# Mutating a nanobody against ribosomal protein uS8

The starting design was a 123-residue nanobody (VHH), modelled with its CDR3 loop along the edge of a target strand and its framework and CDR2 against neighbouring helices and loops. The target was small ribosomal subunit protein uS8 from unclassified Candidatus Saccharibacteria. All structures and binding effects described here were inferred by computation, not observed in experiments.

Target sequence: MFDPIADMLTRIRNAAAVGKTWVDVPYSKPKAAIADVLTRHGYLRSYQVTDDDKPVVRLQLSEEDQPNPITQVHRVSKPGRRVYTPAEDIPTVLRGRGMVILSTSSGIMSGAQARQQGVGGEIMCKVW

Starting nanobody: QVQLVESGGGLVQAGGSLRLSCAASESNFSSYEFGWFRQAPGPEREFVATISGDDDDAYYRNSVKGRFTISRDNAKNTVYLQMNNMKPEDTAVYYCAAYEILSKRAGIAKIYWGQGTQVTVSS

The predicted pose of the binder on its target:
């Protein structure tokens, strides 16, 4: 069973574990949206969708000699087992030191943003 | 590339207040989304608050809601974090961050960091 989001998260985790400063993943709108949430919450330095026949999302993790801000990334909802939450039940990670990323009717966003907007959704992953 | 300089850190007693400032060097200040992050000794840098560039919507980590307020002054190119009712667990180096969509159509975005300012809350 293909899980392209799990593939993205695995590539990020593996690159972070070996101290790589960047990693590419095959492009999709959900992956670019996850990269955007990660960047605006400081887990990536930047991202770029390349402009070619088979685009990738190029993720900049850290500079050389800098610690990687991602300690862990964990897939929650999977194609064969979706996990949903209402806004009031959105979990916290490490007592708020990490975040969840949700897919909501208003787009992919952090748990903090979803809670503020009063929207629930599918829990895509947890990051810390 | 935007440069960010935080100020206003220091020592405060529990229950006290501080106001952090973040001066930004770019003339396109209003196009950035800004945030405050903090890093206590040992643990990772954690999100505190963010403010959008287009309508000044703000959101906060749950433990600071009602105590902290992020705001921006586009005329002064400055972002603020008003911290009230401070607790010892708020002790950290506070970083200002700027998030820029370089091309929404091309899917390019980047985050920039300041150097940080120390905040210490004594019990």
């Amino acid at each position: 069973m293909f899980d392209p989001i799990a593939d993205m998260l695995t590539r990020i985790r593996n690159a972070a574990a070996v101290g790589k400063t960047w990693v590419d993943v095959p492009y999709s709108k959900p992956k670019a949206a996850i990269a955007d949430v990660l960047t605006r919450h400081g887990y990536l330095r930047s991202y770029q969708v390349t402009d070619d026949d088979k685009p990738v999302v190029r993720l900049q993790l850290s500079e050389e000699d800098q610690p990687n801000p991602i300690t862990q990334v964990h897939r929650v909802s999977k194609p064969g087992r979706r996990v949903y939450t209402p806004a009031e039940d959105i979990p916290t990670v490490l007592r708020g030191r990490g975040m969840v990323i949700l897919s909501t009717s208003s787009g992919i966003m952090s748990g903090a943003q979803a809670r503020q907007q009063g929207v629930g959704g599918e829990i895509m992953c947890k990051v810390w | 590339q935007v440069q960010l300089v935080e100020s206003g850190g220091g020592l405060v007693q529990a229950g006290g207040s501080l106001r952090l400032s973040c001066a930004a060097s770019e003339s396109n200040f209003s196009s950035y989304e800004f945030g405050w992050f903090r890093q206590a000794p040992g643990p990772e840098r954690e999100f505190v608050a963010t403010i959008s560039g287009d309508d000044d919507d703000a959101y906060y980590r749950n433990s600071v809601k009602g105590r902290f307020t992020i705001s921006r002054d586009n005329a002064k190119n400055t972002v603020y974090l008003q911290m009230n009712n401070m607790k010892p667990e708020d002790t950290a180096v506070y970083y200002c961050a700027a998030y820029e969509i370089l091309s929404k159509r091309a899917g390019i975005a980047k985050i920039y960091w300041g150097q940080g300012t120390q905040v210490t809350v004594s019990s």

Residues are numbered sequentially along each chain, not by an antibody scheme. In CDR3, the binder's G107, A109 and I111 formed backbone hydrogen bonds with the target's V49, Y47 and R45, respectively, much as adjacent strands pair in a sheet. Beside this strand lay a target helix carrying D36, T39, R40 and H41. The binder's E33 formed a salt bridge with target R40, while its Y99 hydrogen-bonded to target D36 and rested against T39 and R40 of the same helix.

The binder's F37, F47 and Y59 gathered around target H41, and Y59 also reached a second target helix at A112, Q113 and Q116. Binder R61 hydrogen-bonded to the backbone of a target loop at R95 and G96. Each variant was made from, and compared with, the best design so far, called the parent.

## 1. A109→G

With A109→G in CDR3, the modelled interface improved greatly. Glycine kept the backbone hydrogen bond to target Y47 but gave up alanine's packing against that residue. Elsewhere, binder K110 no longer sat near the like-charged target R45, and binder A58 lost its backbone hydrogen bond to target Q116.

Removing the methyl group may have let the loop settle more comfortably along the target strand, helped by glycine's wider range of backbone angles. This variant became the parent.

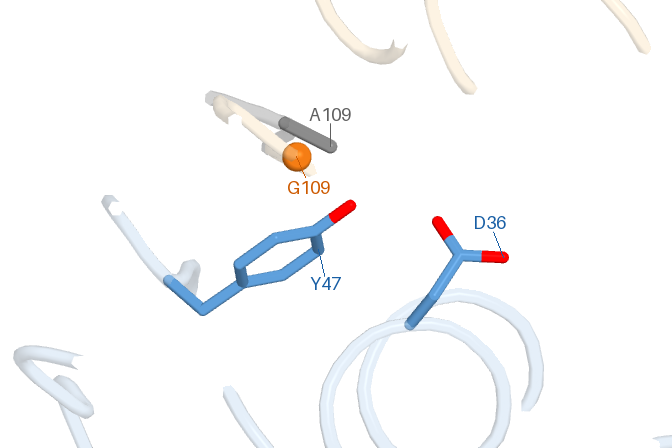
The A109→G site, with the old side chain in gray, the new residue in orange and target D36 and Y47 in blue. Only one of the repeated predictions is pictured each time, with dashes for its possible hydrogen bonds; some don't hold up in repeat predictions, and the text doesn't count them.

## 2. I101→R/A106→T

The CDR3 pair I101→R/A106→T had a positive predicted effect. Neither original residue had a steady contact with the target, and T106 made none either. R101 came near target R40, a pairing of positive charges that would not by itself explain a gain.

The new favourable contacts arose elsewhere: binder N62 hydrogen-bonded to target R115, binder Y99 settled against target D36, and binder L102 met target Y47. The benefit may therefore have been indirect, and it could not be assigned to either mutation. Both were carried forward in the new parent.

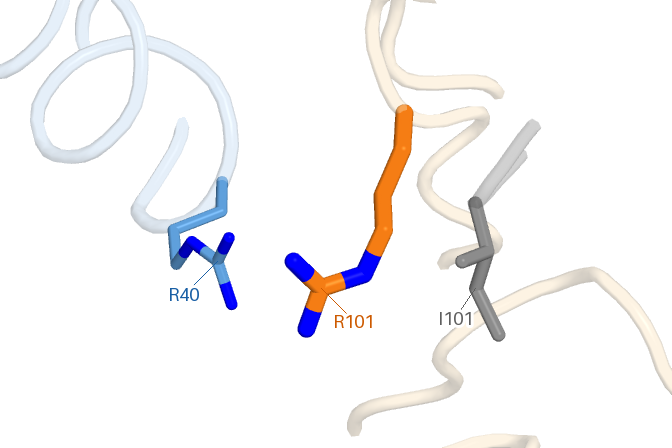
The binder's I101→R mutation beside target R40.

## 3. E33→L/Y99→R

Combining E33→L in CDR1 with Y99→R in CDR3 made the modelled interface deteriorate severely. The binder could no longer be placed reliably, so only the parent's contacts offered clues. Leucine could not replace glutamate's salt bridge with target R40, and arginine would put a positive charge where tyrosine had lain against that same residue. Either change could have been responsible, and the parent was kept.

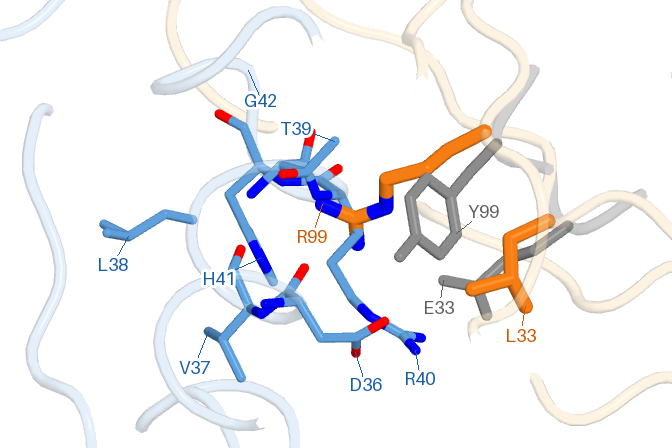
E33→L/Y99→R overlaid on the parent's pose, with target residues D36 through G42.

## 4. R101→L/I108→L

For R101→L/I108→L, both in CDR3, the predicted effect was strongly negative. No dependable binding arrangement emerged. In the parent, binder I108 lay against target Q48, within the paired stretch of backbone. Isoleucine branches at its first side-chain carbon and tends to favour extended strands, so leucine may have supported that pairing less well.

Removing binder R101 should have relieved any repulsion from target R40, but it may also have altered the loop's shape. The two effects could not be separated, and neither mutation was retained.

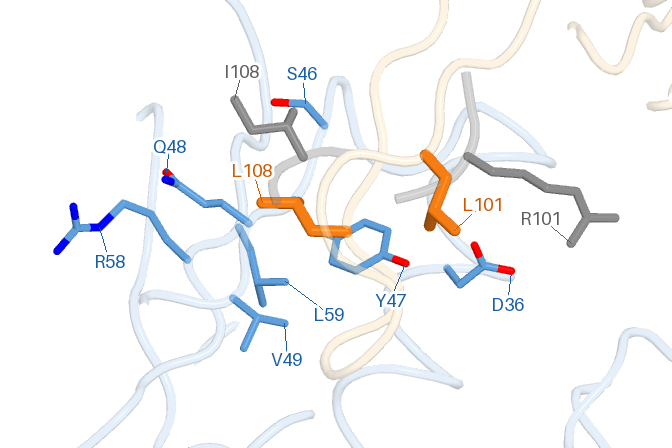
R101→L/I108→L superimposed on the parent's pose, with target residues including D36, Y47, Q48 and V49.

## 5. Y99→R/I108→L

The modelled interface deteriorated sharply with Y99→R/I108→L, and the binder's position became uncertain. This variant changed both the tyrosine facing target D36, T39 and R40 and the isoleucine facing target Q48, potentially disturbing CDR3's hold on helix and strand together. Each mutation had so far appeared only in combination, so the cause remained open. The parent stayed unchanged.

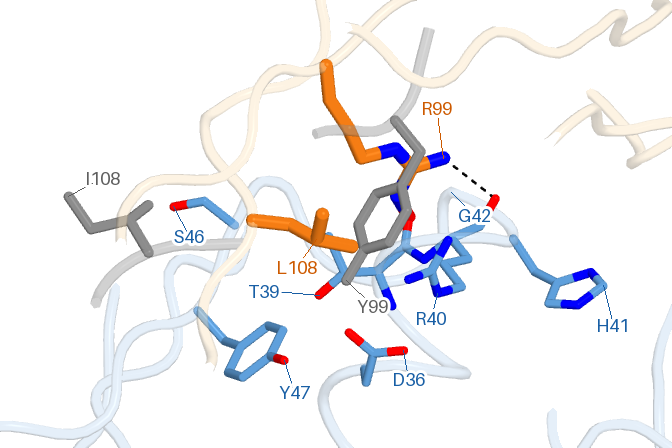
Y99→R/I108→L with target residues including D36, T39, R40 and Y47.

## 6. G109→M

G109→M produced a large negative predicted effect. Methionine preserved the backbone hydrogen bond to target Y47 and added side-chain contacts with the target's D36, T39, R40 and Y47. However, binder Y99 lost its hydrogen bond to target D36 and bonded to the backbone of target R40 instead. Farther away, binder E46 and N62 lost their contacts with target R97 and R115, while binder F37 and K65 gained contacts with target G42 and Q116.

The long side chain probably competed with Y99 for the same patch of helix. Added packing can be a poor trade when it displaces an existing interaction. Glycine was retained.

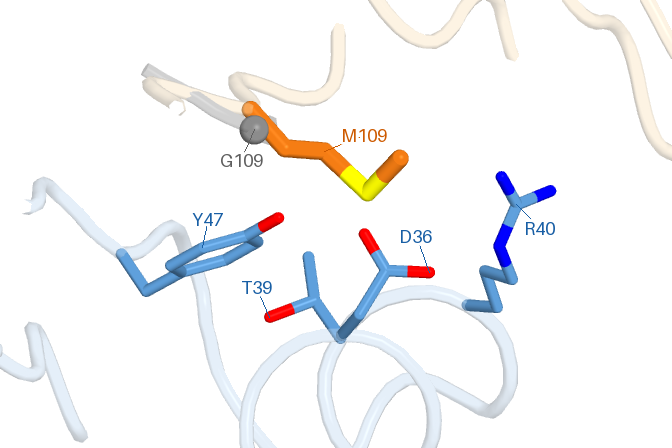
G109→M among target D36, T39, R40 and Y47.

## 7. Y99→D

After Y99→D, the modelled interface deteriorated greatly, leaving no trustworthy placement of the binder. Aspartate might seem a suitable partner for target R40, but the parent's tyrosine also hydrogen-bonded to the acidic target D36. A short, negative side chain would lack the ring's reach and packing surface and might repel D36. The variant was discarded.

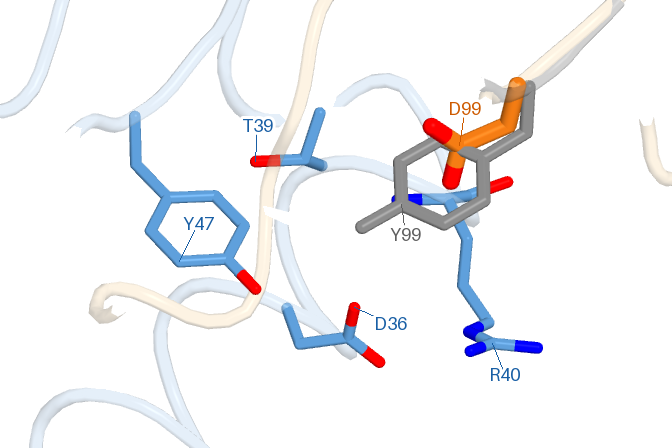
Y99→D laid onto the parent's pose, beside target D36, T39, R40 and Y47.

## 8. Y99→F

The predicted effect of Y99→F, which removed only a hydroxyl group, was strongly negative. The binder shifted, and F99 lay against target N14 instead of the target's D36, T39 and R40. Binder Y59 lost both the hydrogen bond and the packing it had with target H41 in the parent, and binder E46 parted from target R97.

An aromatic ring alone was thus insufficient in the model. The hydroxyl's bond to target D36 plausibly helped fix the orientation of the whole binder. The parent kept its tyrosine.

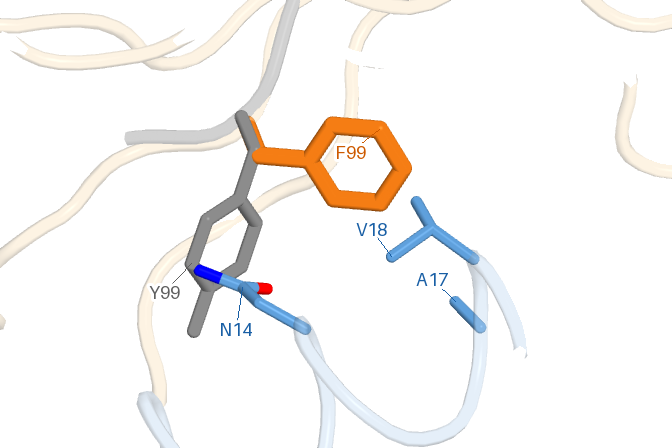
Y99→F with the parent binder laid onto the variant's pose, near target N14, A17 and V18.

## 9. E33→Q

E33→Q in CDR1 caused a large deterioration of the modelled interface, and the complex could not be modelled with confidence. Glutamine is close to glutamate in size and can form hydrogen bonds, but it is neutral. The result therefore suggested that the charge in the salt bridge to target R40 mattered, beyond simply having a polar group there. E33 was kept.

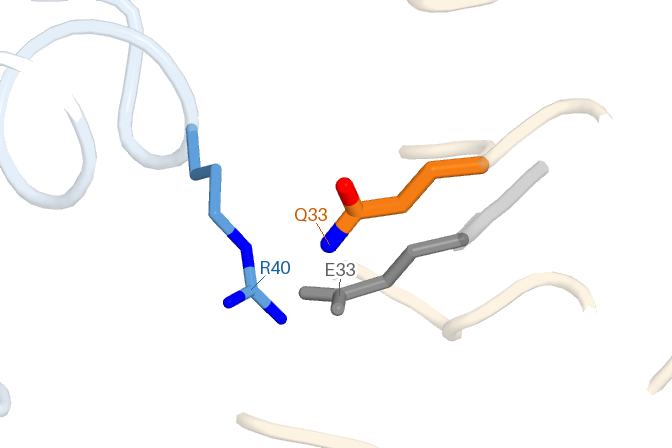
The binder's E33→Q mutation with target R40.

## 10. Y59→N/G107→N

Together, Y59→N in CDR2 and G107→N in CDR3 had a negative predicted effect. Binder Y59 had hydrogen-bonded to target H41 and lain across the target's H41, A112, Q113 and Q116, whereas the smaller N59 touched only Q113. Binder N107 maintained the backbone bond with target V49 and added packing against it.

Losing the ring that spanned the two target helices seemed the likelier cause, although a cost from replacing glycine could not be excluded. Neither mutation was carried forward.

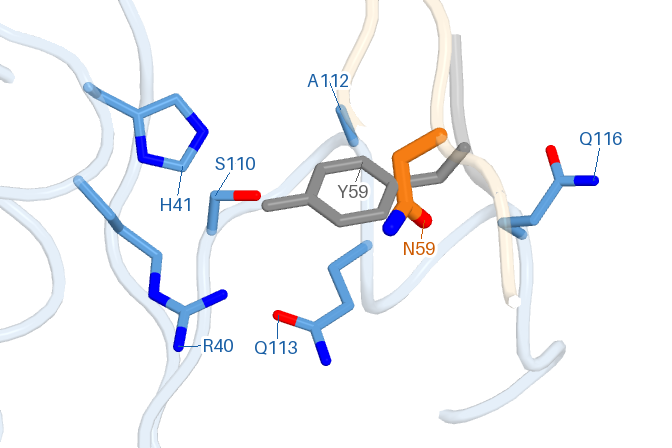
Y59→N with target residues including H41, A112, Q113 and Q116.

## 11. G109→A

When G109→A restored the starting residue, the modelled interface deteriorated. Alanine again touched target Y47 and kept the backbone bond, and binder R101 gained a salt bridge with target D36. Against this, packing was lost between binder Y99 and target D36, binder L102 and target Y47, and binder I111 and target R40.

Taken with methionine's larger penalty, this suggested that even a small side chain at position 109 interfered with how its neighbours fitted. The parent retained glycine.

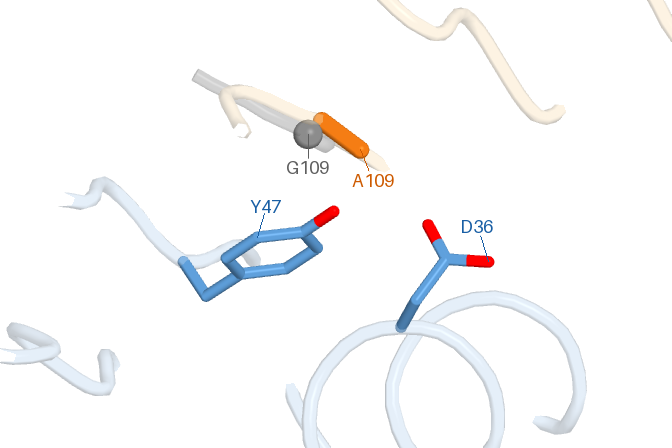
G109→A next to target D36 and Y47.

## 12. Y99→R

On its own, Y99→R had a strongly negative predicted effect and yielded no reliable pose. Arginine could in principle pair with target D36, but it would also bring a flexible, positive side chain close to target R40 in place of a rigid ring. This mutation was sufficient to account for the outcomes of variants 3 and 5, although that did not show their other mutations to be harmless. It was not kept.

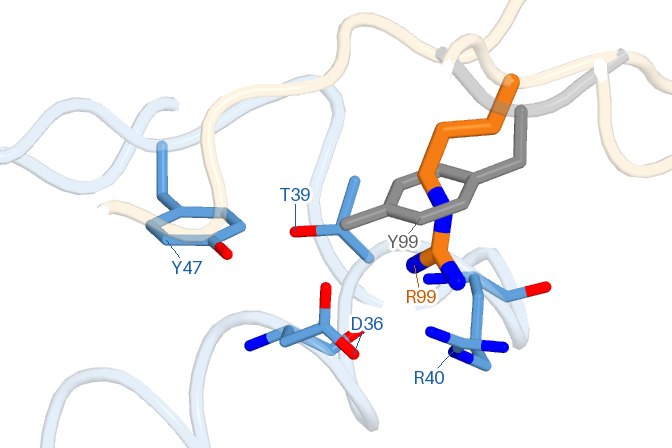
Y99→R overlaid on the parent's pose, with target D36, T39, R40 and Y47.

## 13. E33→Q/Y59→N

With E33→Q/Y59→N, the modelled interface deteriorated severely, and the binder had no well-defined position. The pair removed the charge facing target R40 and the ring lying against target H41. Because E33→Q alone had already caused a large loss, this variant said little about the separate cost of Y59→N. The parent was retained.

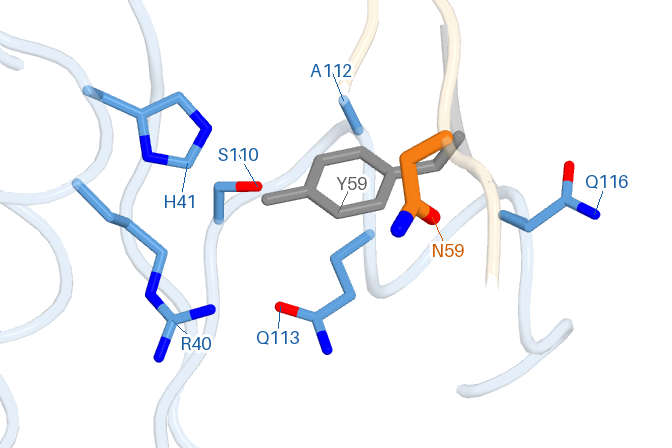
Y59→N in the variant superimposed on the parent's pose, with target residues including R40, H41, Q113 and Q116.

## 14. I111→N

The CDR3 mutation I111→N had a negative predicted effect. Isoleucine had nestled against the target's T39, R40 and R45 while its backbone bonded to that of R45. Asparagine exchanged these contacts for hydrogen bonds to the backbone of target T39 and R40. Binder E44 gained a hydrogen bond to target T71, but binder G107 lost its backbone bond to target V49.

The new polar contacts apparently did not compensate for lost hydrophobic packing and looser pairing at both ends of the strand. Isoleucine stayed.

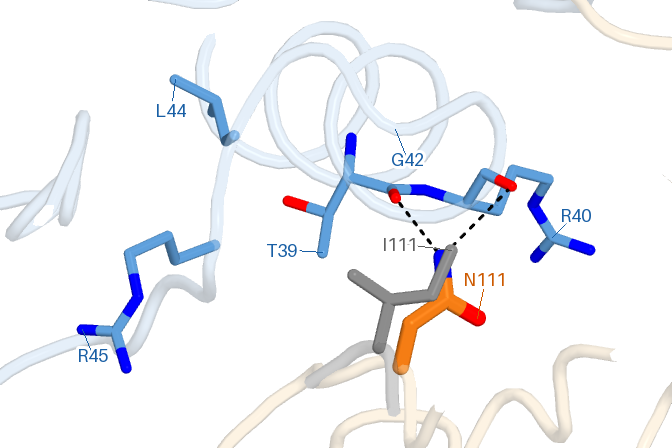
I111→N among target T39, R40, G42, L44 and R45.

## 15. D54→S

With D54→S in CDR2, the modelled interface improved. Neither aspartate nor serine made a persistent contact with the target, so the contacts did not explain the gain. Removing a negative charge might have altered the loop's conformation or local electrostatics, but this remained conjecture. The mutation was kept.

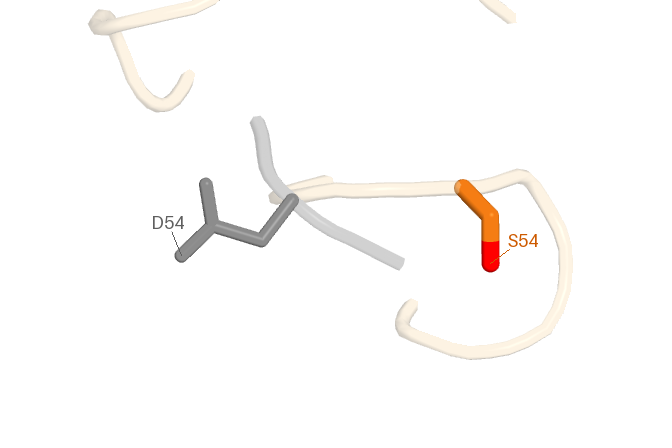
The D54→S site, with the parent binder laid onto the variant's pose and no target residue near enough to be drawn.

## The final design and what the predictions favoured

Variant 15 was the best design overall. It carried D54→S/I101→R/A106→T/A109→G, and its interface was confidently modelled and greatly improved over the start.

Final nanobody: QVQLVESGGGLVQAGGSLRLSCAASESNFSSYEFGWFRQAPGPEREFVATISGSDDDAYYRNSVKGRFTISRDNAKNTVYLQMNNMKPEDTAVYYCAAYERLSKRTGIGKIYWGQGTQVTVSS

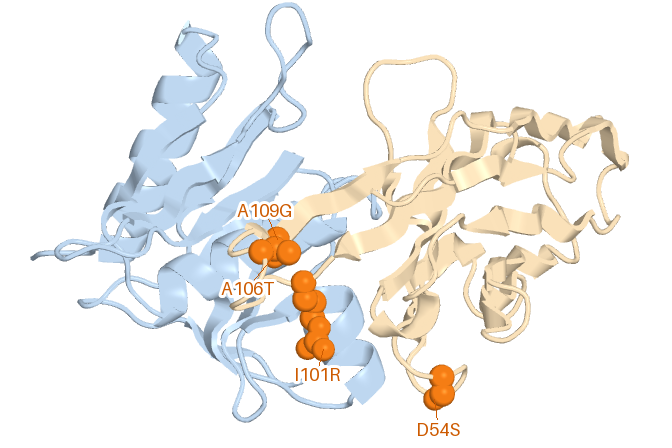
The whole final complex, with the target in pale blue, the binder in pale orange and the side chains that differ from the start as orange spheres.

At the target helix spanning D36 to H41, the predictions favoured precise chemistry: a negatively charged glutamate at binder position 33 to pair with target R40, and a tyrosine at position 99 to supply both a ring for packing and a hydroxyl for target D36. The binder's aromatic F37, F47 and Y59 remained around target H41, and its R61 still held the target loop at R95 and G96. Of these, only Y59 was mutated, and never alone, so their individual importance was less certain.

Along the target strand, the predictions favoured backbone pairing with target R45 and Y47, with glycine at binder position 109 and hydrophobic isoleucine at 111. Binder I108 remained against target Q48, though its role was never isolated. The binder's R101 and T106 were favoured as a pair, and its S54 without an evident contact.

The predictions argued against neutralizing binder E33, replacing Y99 even with phenylalanine, adding bulk at 109 or putting a polar asparagine at 111. They favoured preserving the fit of CDR3 against the target's helix and strand over adding contacts that disturbed it.